A nanobody against a STAS domain-containing protein

The surface this nanobody covers is a run of strands and flanking helices on a STAS domain-containing protein from Acidobacteriaceae. It mixes hydrophobic side chains, charged groups and exposed backbone.

Target sequence: MLRITVDENPETVVIKLEGRVAGPWAVELGRLWEEKAPVVAKKKLAIDLRETTFADAGGMRVLKTIYSQTGAALLTGTPWTEYLAEEVARKNEQQTELEG

Starting nanobody: QVQLQESGGGLVQSGGSLRLSCAASRNIYQFNSMGWYRQAPGNQRELVASIRGNGAATYVDSVKGRFTISRDIAENTVYLQMNSLNPEDTAVYYCKGDLWLGDGTEDYWGKGTQVTVSS

Computed backbone of the complex, before any changes:
């Protein structure tokens, strides 16, 4: 189960994720992002990962998409959430064929 | 205890290059943005370049094409590559980051590093 909370203010948006970013919940996060992306474009954005417990491949894809499109800050609180944030922020240069 | 520490300043001849580094004591993915400001004697501090987590960069018009901001998440460091320097670039250069704290952000500044370009 994943709880997604969007705290939207005039200058900031925080997307809080509690639980497992996986399966149908990852799909729901992706749909929410498609809806919110235009509104967030001129605001400071953070993804609050501090209460996450797991992310599958689909969840990672959605998080990486949000991060790459926005440069959102990734809020962490434990070694595991720091590891998760580092993986989300990791560039996929090997997959983008940066070889000459 | 958030710290930003600049290095790489110095004296260089006109047309030369320098690379500034800003090492952060926090993971740079926790900042909304990081950037470089400069202040020459008698002037206000002005934005030079800023970078967001996704690599999107913004530059003041006077440095476009000459300066490049970049970052290395693994090293928690932001760089400013300065090419084709001229005497008007002489200033103290400051690293700035706005760090997320709770539901808002707070600005942090480094101590600054002197860049002097001789004619």
């Amino acid at each position: 189960m994943l709880r997604i909370t969007v705290d939207e203010n005039p200058e900031t948006v925080v997307i809080k994720l509690e639980g497992r970013v996986a399966g149908p919940w990852a799909v729901e996060l992706g749909r929410l992002w498609e809806e919110k992306a235009p509104v967030v474009a001129k605001k400071k954005l953070a993804i609050d990962l501090r209460e996450t417990t797991f992310a599958d491949a689909g969840g990672m894809r959605v998080l990486k998409t949000i991060y790459s499109q926005t440069g959102a800050a990734l809020l962490t609180g434990t070694p595991w959430t720091e590891y998760l944030a580092e993986e989300v922020a990791r560039k996929n240069e090997q997959q983008t064929e940066l070889e000459g | 205890q958030v710290q930003l520490q600049e290095s790489g300043g110095g004296l260089v001849q006109s047309g030369g290059s320098l690379r500034l580094s800003c090492a952060a004591s926090r993971n740079i993915y926790q900042f909304n943005s990081m950037g470089w400001y400069r202040q020459a004697p008698g002037n206000q501090r002005e934005l030079v370049a800023s970078i967001r987590g996704n690599g999107a960069a913004t530059y003041v018009d006077s440095v476009k094409g000459r300066f490049t901001i970049s970052r290395d998440i693994a090293e928690n460091t932001v760089y400013l590559q300065m090419n084709s320097l001229n005497p008007e670039d002489t200033a103290v250069y400051y690293c700035k980051g706005d760090l997320w704290l709770g539901d808002g952000t707070e600005d942090y500044w480094g101590k600054g590093t002197q860049v002097t370009v001789s004619s």

Numbering runs sequentially along each chain and follows no antibody scheme. All structures here are modeled, so every effect on binding is a prediction. Each round makes substitutions in the reference, the best nanobody so far, which stays in place unless a variant improves on it.

The first round changes tyrosine 29 to threonine in CDR1 and asparagine 54 to phenylalanine in CDR2. Tyr29 lies against the target's Leu74, Thr76 and Ala85, while Asn54 meets its Ser68, Thr70 and Gly71. With these substitutions, affinity will probably decrease. Thr29 keeps a backbone-to-backbone hydrogen bond with Leu74 but loses the packing, and Phe54 shifts toward the target's Tyr67 and Lys91, giving up a hydrogen bond to Ser68. Either loss could be responsible.

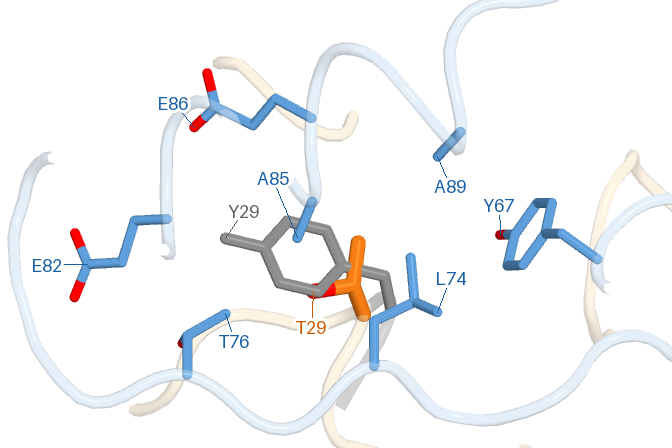
Tyrosine 29 to threonine near the target's Leu74, Thr76 and Ala85, with the old side chain gray, the new one orange and target residues blue. Throughout, dashed lines are the polar contacts of just the one model drawn; some don't hold up in repeat predictions, and the text doesn't count them.

Next comes tryptophan 100 to aspartate, in CDR3. Trp100 rests on the target's Thr12, Val14, Lys44, Leu45, Ala46, Ala73 and Leu75. Built from the reference, this variant is predicted to be much the weaker binder. No reliable pose emerges, presumably because a small, charged side chain cannot replace a broad ring on this largely hydrophobic patch.

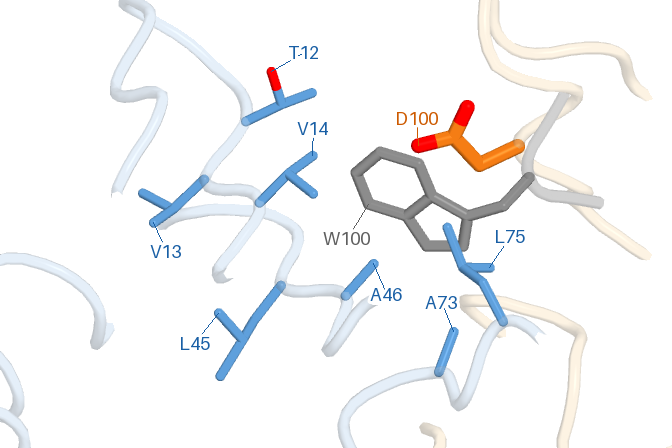
Tryptophan 100 to aspartate, overlaid on the earlier pose beside the target's Val14, Ala46 and Leu75.

The third round pairs tyrosine 29 to phenylalanine with threonine 105 to serine. Tyr29 occupies the site by the target's Leu74, and Thr105, in CDR3, hydrogen-bonds to its Lys44. Once both are in the sequence, computed affinity is far lower. Phe29 trades the target's Thr76 for Glu86, and Ser105 keeps the hydrogen bond. Such modest changes do not explain the drop.

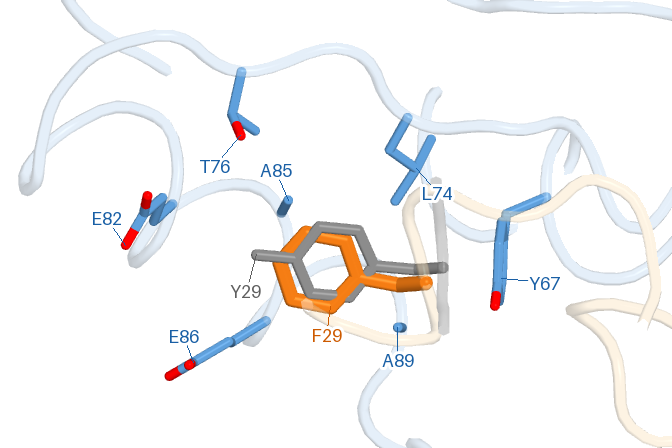
Tyrosine 29 to phenylalanine near the target's Leu74, Ala85 and Glu86.

Glutamine 30 to asparagine shortens a CDR1 side chain that hydrogen-bonds to the target's Thr76. By the model's reckoning, the variant binds about as well as the reference, which stands. Asn30 bonds to both the side chain and backbone of Thr76, so either amide seems to serve.

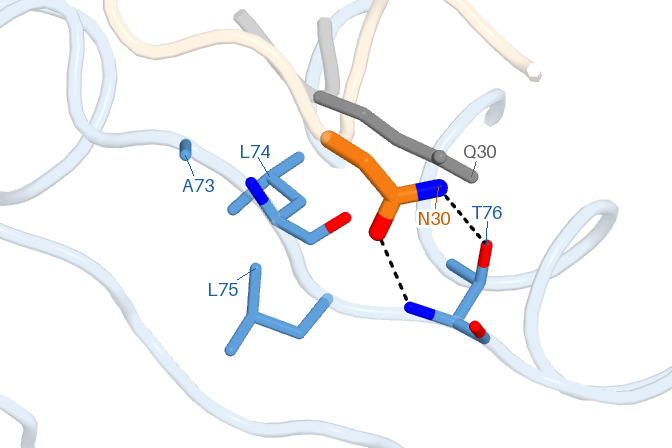
Glutamine 30 to asparagine beside the target's Leu75 and Thr76.

The fifth round combines asparagine 54 to tyrosine with aspartate 103 to serine. Asn54 bonds to the backbone of the target's Ser68, and Asp103, in CDR3, sits near its similarly charged Asp7. The pair makes predicted binding stronger and enters the reference. Tyr54 spreads over the target's Tyr67, Ser68 and Ala89 through Lys91, bonding to backbone at Val88 and Arg90. Ser103 forms a backbone hydrogen bond with the target's Thr12. Broader packing and relief of repulsion may both contribute.

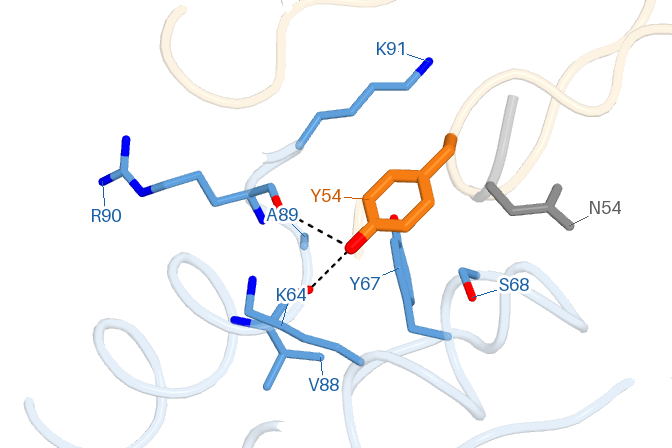
Asparagine 54 to tyrosine among the target's Tyr67, Ser68, Arg90 and Lys91.

Phenylalanine 31 to tyrosine arrives with aspartate 98 to arginine. Phe31, in CDR1, grazes the target's Ala73, and Asp98, in CDR3, forms a salt bridge with its Lys44. With both, the modeled binder appears to hold about as tightly, and neither is kept. Tyr31 remains peripheral, while Arg98 lies against Lys44 despite their like charges. New backbone bonds from the nanobody's Asn32 and Arg52 may compensate for the missing bridge.

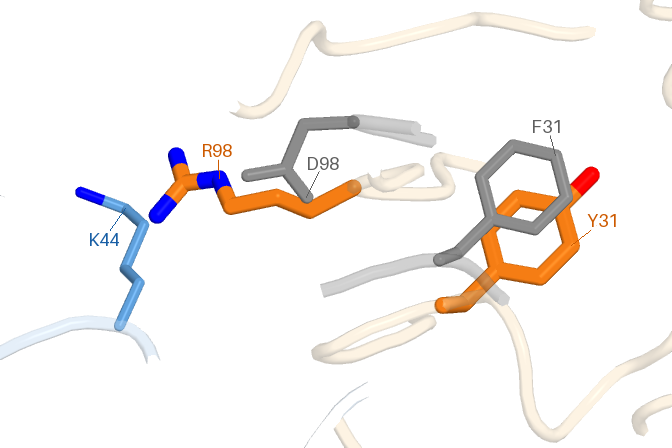
Aspartate 98 to arginine, made with phenylalanine 31 to tyrosine, beside the target's Lys44.

Asparagine 27 to serine alters a CDR1 residue that only brushes the target's Glu82. In this event, affinity is expected to decrease. Ser27 makes no lasting contact, and the nanobody's Tyr54 loses its backbone bonds, so the effect may be indirect.

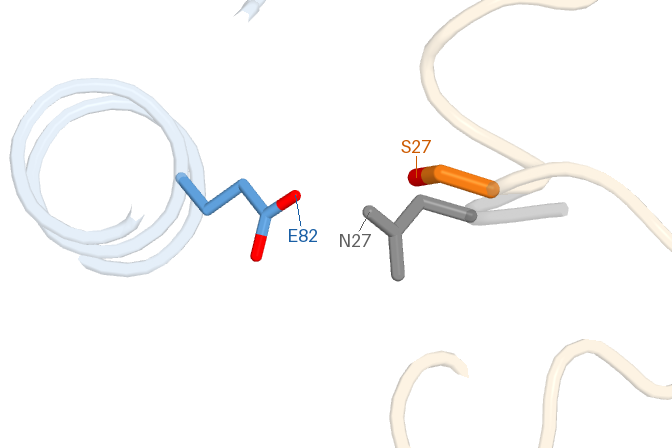
Asparagine 27 to serine near the target's Glu82.

Tyrosine 29 to leucine replaces the ring lying on the target's Leu74, Thr76 and Ala85. Built from the reference, this variant is the stronger binder in the model and succeeds it. Leu29 preserves the backbone bond and touches Leu74, Ala85, Glu86 and Ala89. A compact hydrophobic side chain probably fits better between this strand and helix.

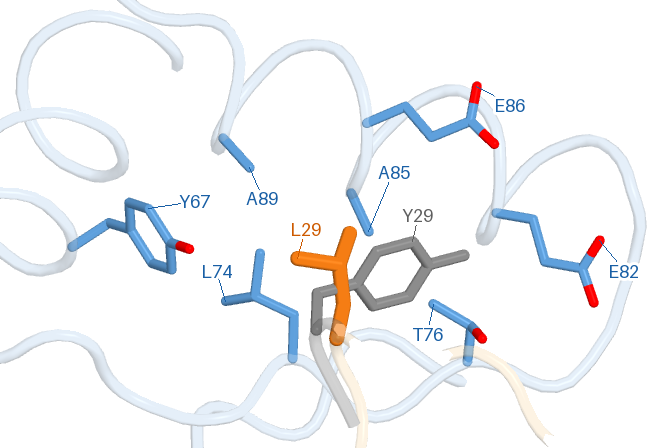
Tyrosine 29 to leucine among the target's Leu74, Ala85, Glu86 and Ala89.

The ninth round joins glutamine 30 to asparagine with tyrosine 54 to tryptophan. Here Gln30 contacts the target's Leu75 and Thr76, and Tyr54 its Tyr67, Ala89 and Lys91. Once both are present, predicted affinity is higher, and both carry forward. Asn30 hydrogen-bonds to Thr76 and the Leu74 backbone, while Trp54 covers Tyr67, Ser68 and Lys91. Asn30 alone was neutral earlier, which points toward the larger ring, although the background has since changed.

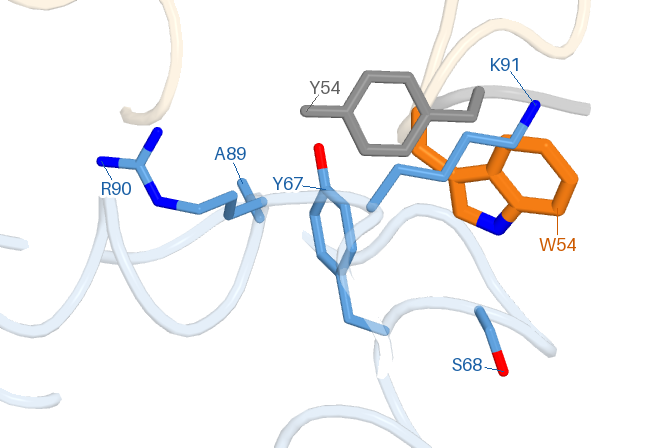
Tyrosine 54 to tryptophan beside the target's Tyr67, Ser68 and Lys91.

Asparagine 32 to glycine removes a CDR1 side chain that leans on the target's Lys44. By the model's reckoning, the variant is weaker than the reference. Gly32 scarcely reaches the target, and the nanobody's Asp98 loses its salt bridge, suggesting that Asn32 helps position the lysine.

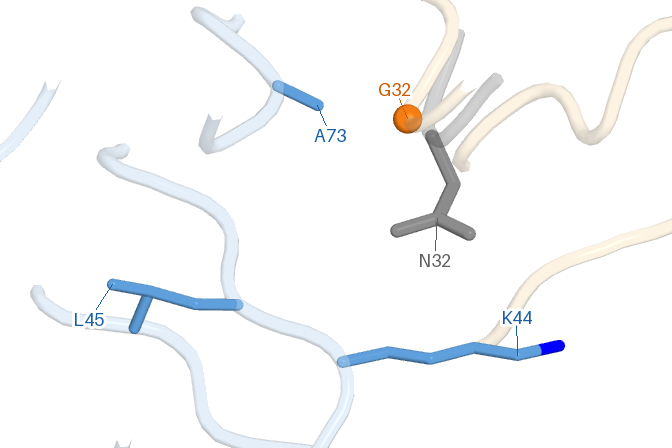
Asparagine 32 to glycine near the target's Lys44 and Ala73.

Glycine 53 to asparagine is paired with glycine 102 to alanine. Gly53, in CDR2, skims the target's Tyr67 and Gly71, while Gly102, in CDR3, has no persistent contact. Together they make computed binding weaker. Asn53 adds packing and a bond to the target's Ala72 backbone, but Ala102 stays clear and the nanobody's Ser103 loses its bond to Thr12. Either loop may need glycine's flexibility.

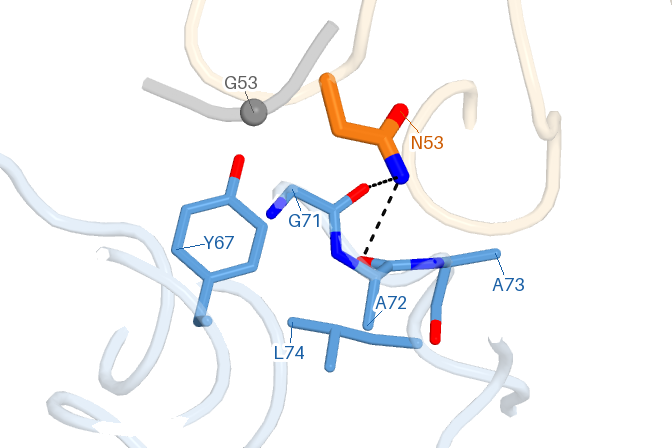
Glycine 53 to asparagine by the target's Tyr67, Gly71 and Ala72.

Arginine 52 to tyrosine comes with threonine 105 to histidine. Arg52, in CDR2, hydrogen-bonds to the backbone of the target's Thr70, and Thr105 to its Lys44. With these, the modeled binder appears to hold less tightly. The new rings touch the target's Gly71 and Lys44 respectively, but both original hydrogen bonds vanish, a plausible cost.

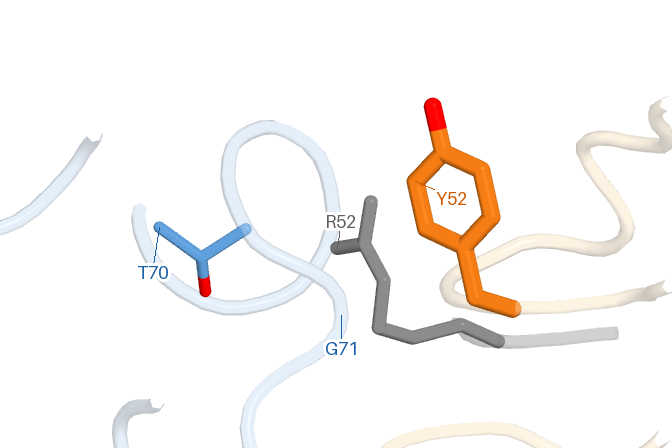
Arginine 52 to tyrosine beside the target's Thr70 and Gly71.

The thirteenth round changes asparagine 30 to aspartate and asparagine 32 to leucine. Asn30 bonds to the target's Leu74 and Thr76, and Asn32 contacts its Lys44. In this event, affinity will probably fall steeply. Asp30 keeps Thr76 but loses Leu74, perhaps because a carboxylate cannot donate a hydrogen bond. Leu32 still touches Lys44, yet the Asp98 salt bridge disappears. The two effects cannot be separated.

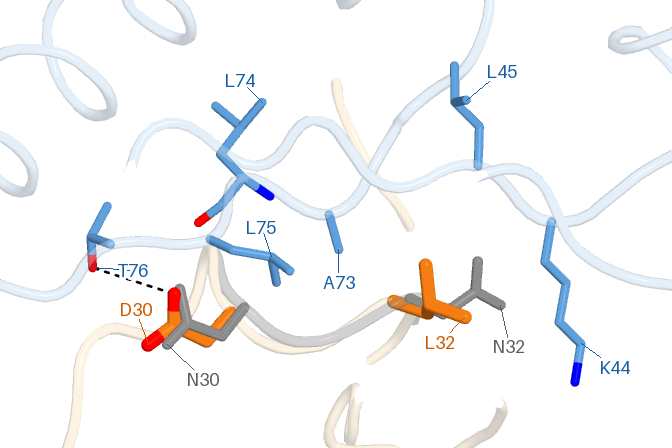
Asparagine 30 to aspartate and asparagine 32 to leucine, with the target's Lys44, Leu74 and Thr76.

Tryptophan 54 to aspartate replaces the ring covering the target's Tyr67, Ser68 and Lys91. Made from the reference, this variant is predicted to be the weaker binder. Asp54 reaches only the target's Gly71, probably being too short and polar to cover the same surface.

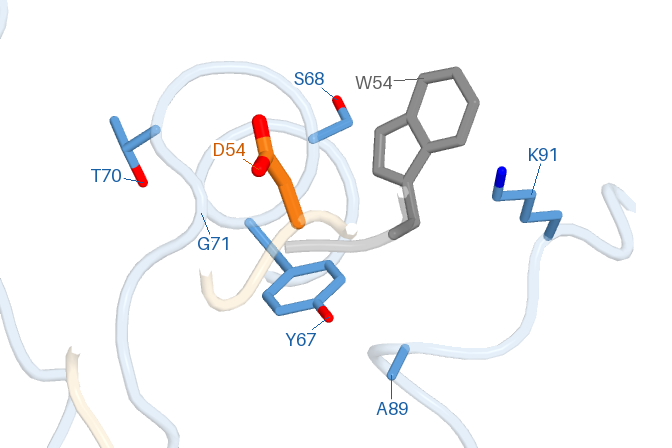
Tryptophan 54 to aspartate near the target's Tyr67, Gly71 and Lys91.

Leucine 29 to isoleucine reshapes the side chain touching the target's Leu74, Ala85 and Ala89. Once it is in the sequence, computed affinity is lower. Ile29 retains the backbone bond but packs only against Ala85 and Glu86. Branching close to the backbone may suit this site poorly, as threonine also lost the Leu74 packing.

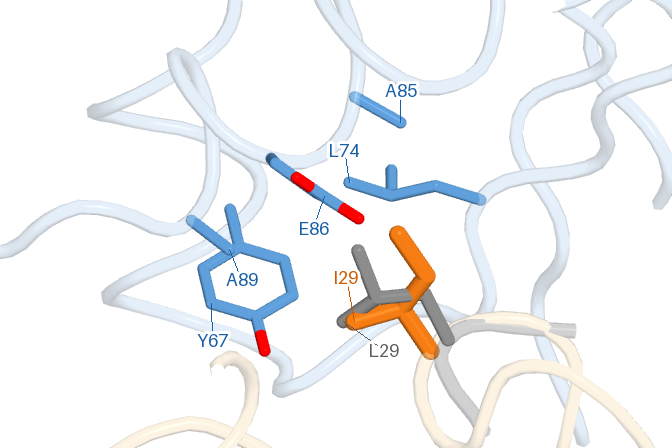
Leucine 29 to isoleucine among the target's Leu74, Ala85 and Glu86.

Glycine 104 to tryptophan enlarges a CDR3 residue that lightly touches the target's Thr12. By the model's reckoning, the variant binds about as well as the reference, and it is not adopted. Trp104 finds no stable partner, so its bulk seems to go unused.

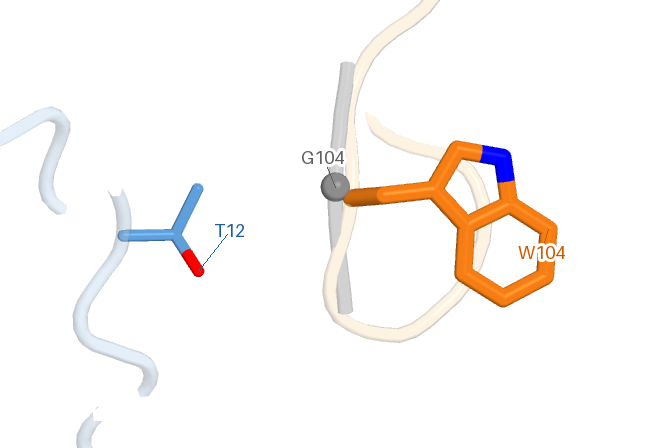
Glycine 104 to tryptophan near the target's Thr12.

The best design overall is the reference from round nine, carrying Leu29, Asn30, Trp54 and Ser103. It is predicted to bind far better than the starting nanobody, with a confidently modeled interface.

Final nanobody: QVQLQESGGGLVQSGGSLRLSCAASRNILNFNSMGWYRQAPGNQRELVASIRGWGAATYVDSVKGRFTISRDIAENTVYLQMNSLNPEDTAVYYCKGDLWLGSGTEDYWGKGTQVTVSS

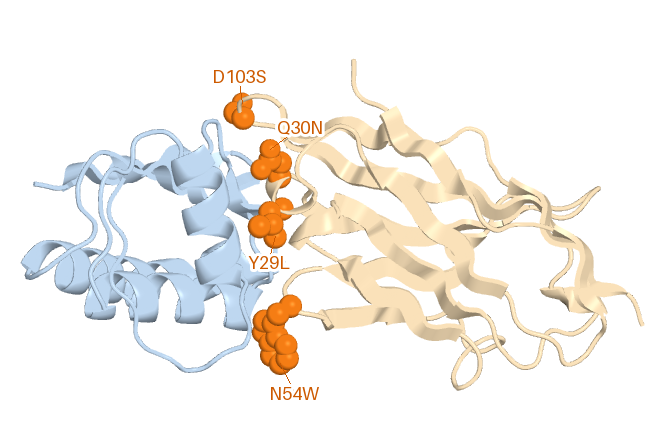
The final complex, with the target pale blue, the nanobody pale orange and side chains that differ from the start as orange spheres.

Against this target, the predictions favor a binder with tryptophan at 100 on the hydrophobic strand patch, leucine at 29 against the target's Leu74 and Ala85, and a large aromatic at 54 over its Tyr67 and Lys91. Around these they favor polar partners: an amide at 30 for the target's Thr76, Arg52 for its backbone, and Asn32, Asp98 and Thr105 around its Lys44, although the salt bridge appears replaceable. A neutral residue at 103 avoids repulsion from the target's Asp7. The predictions argue against aspartate at 54 or 100, isoleucine at 29, glycine at 32 and serine at 27, and show no gain from bulk at 104.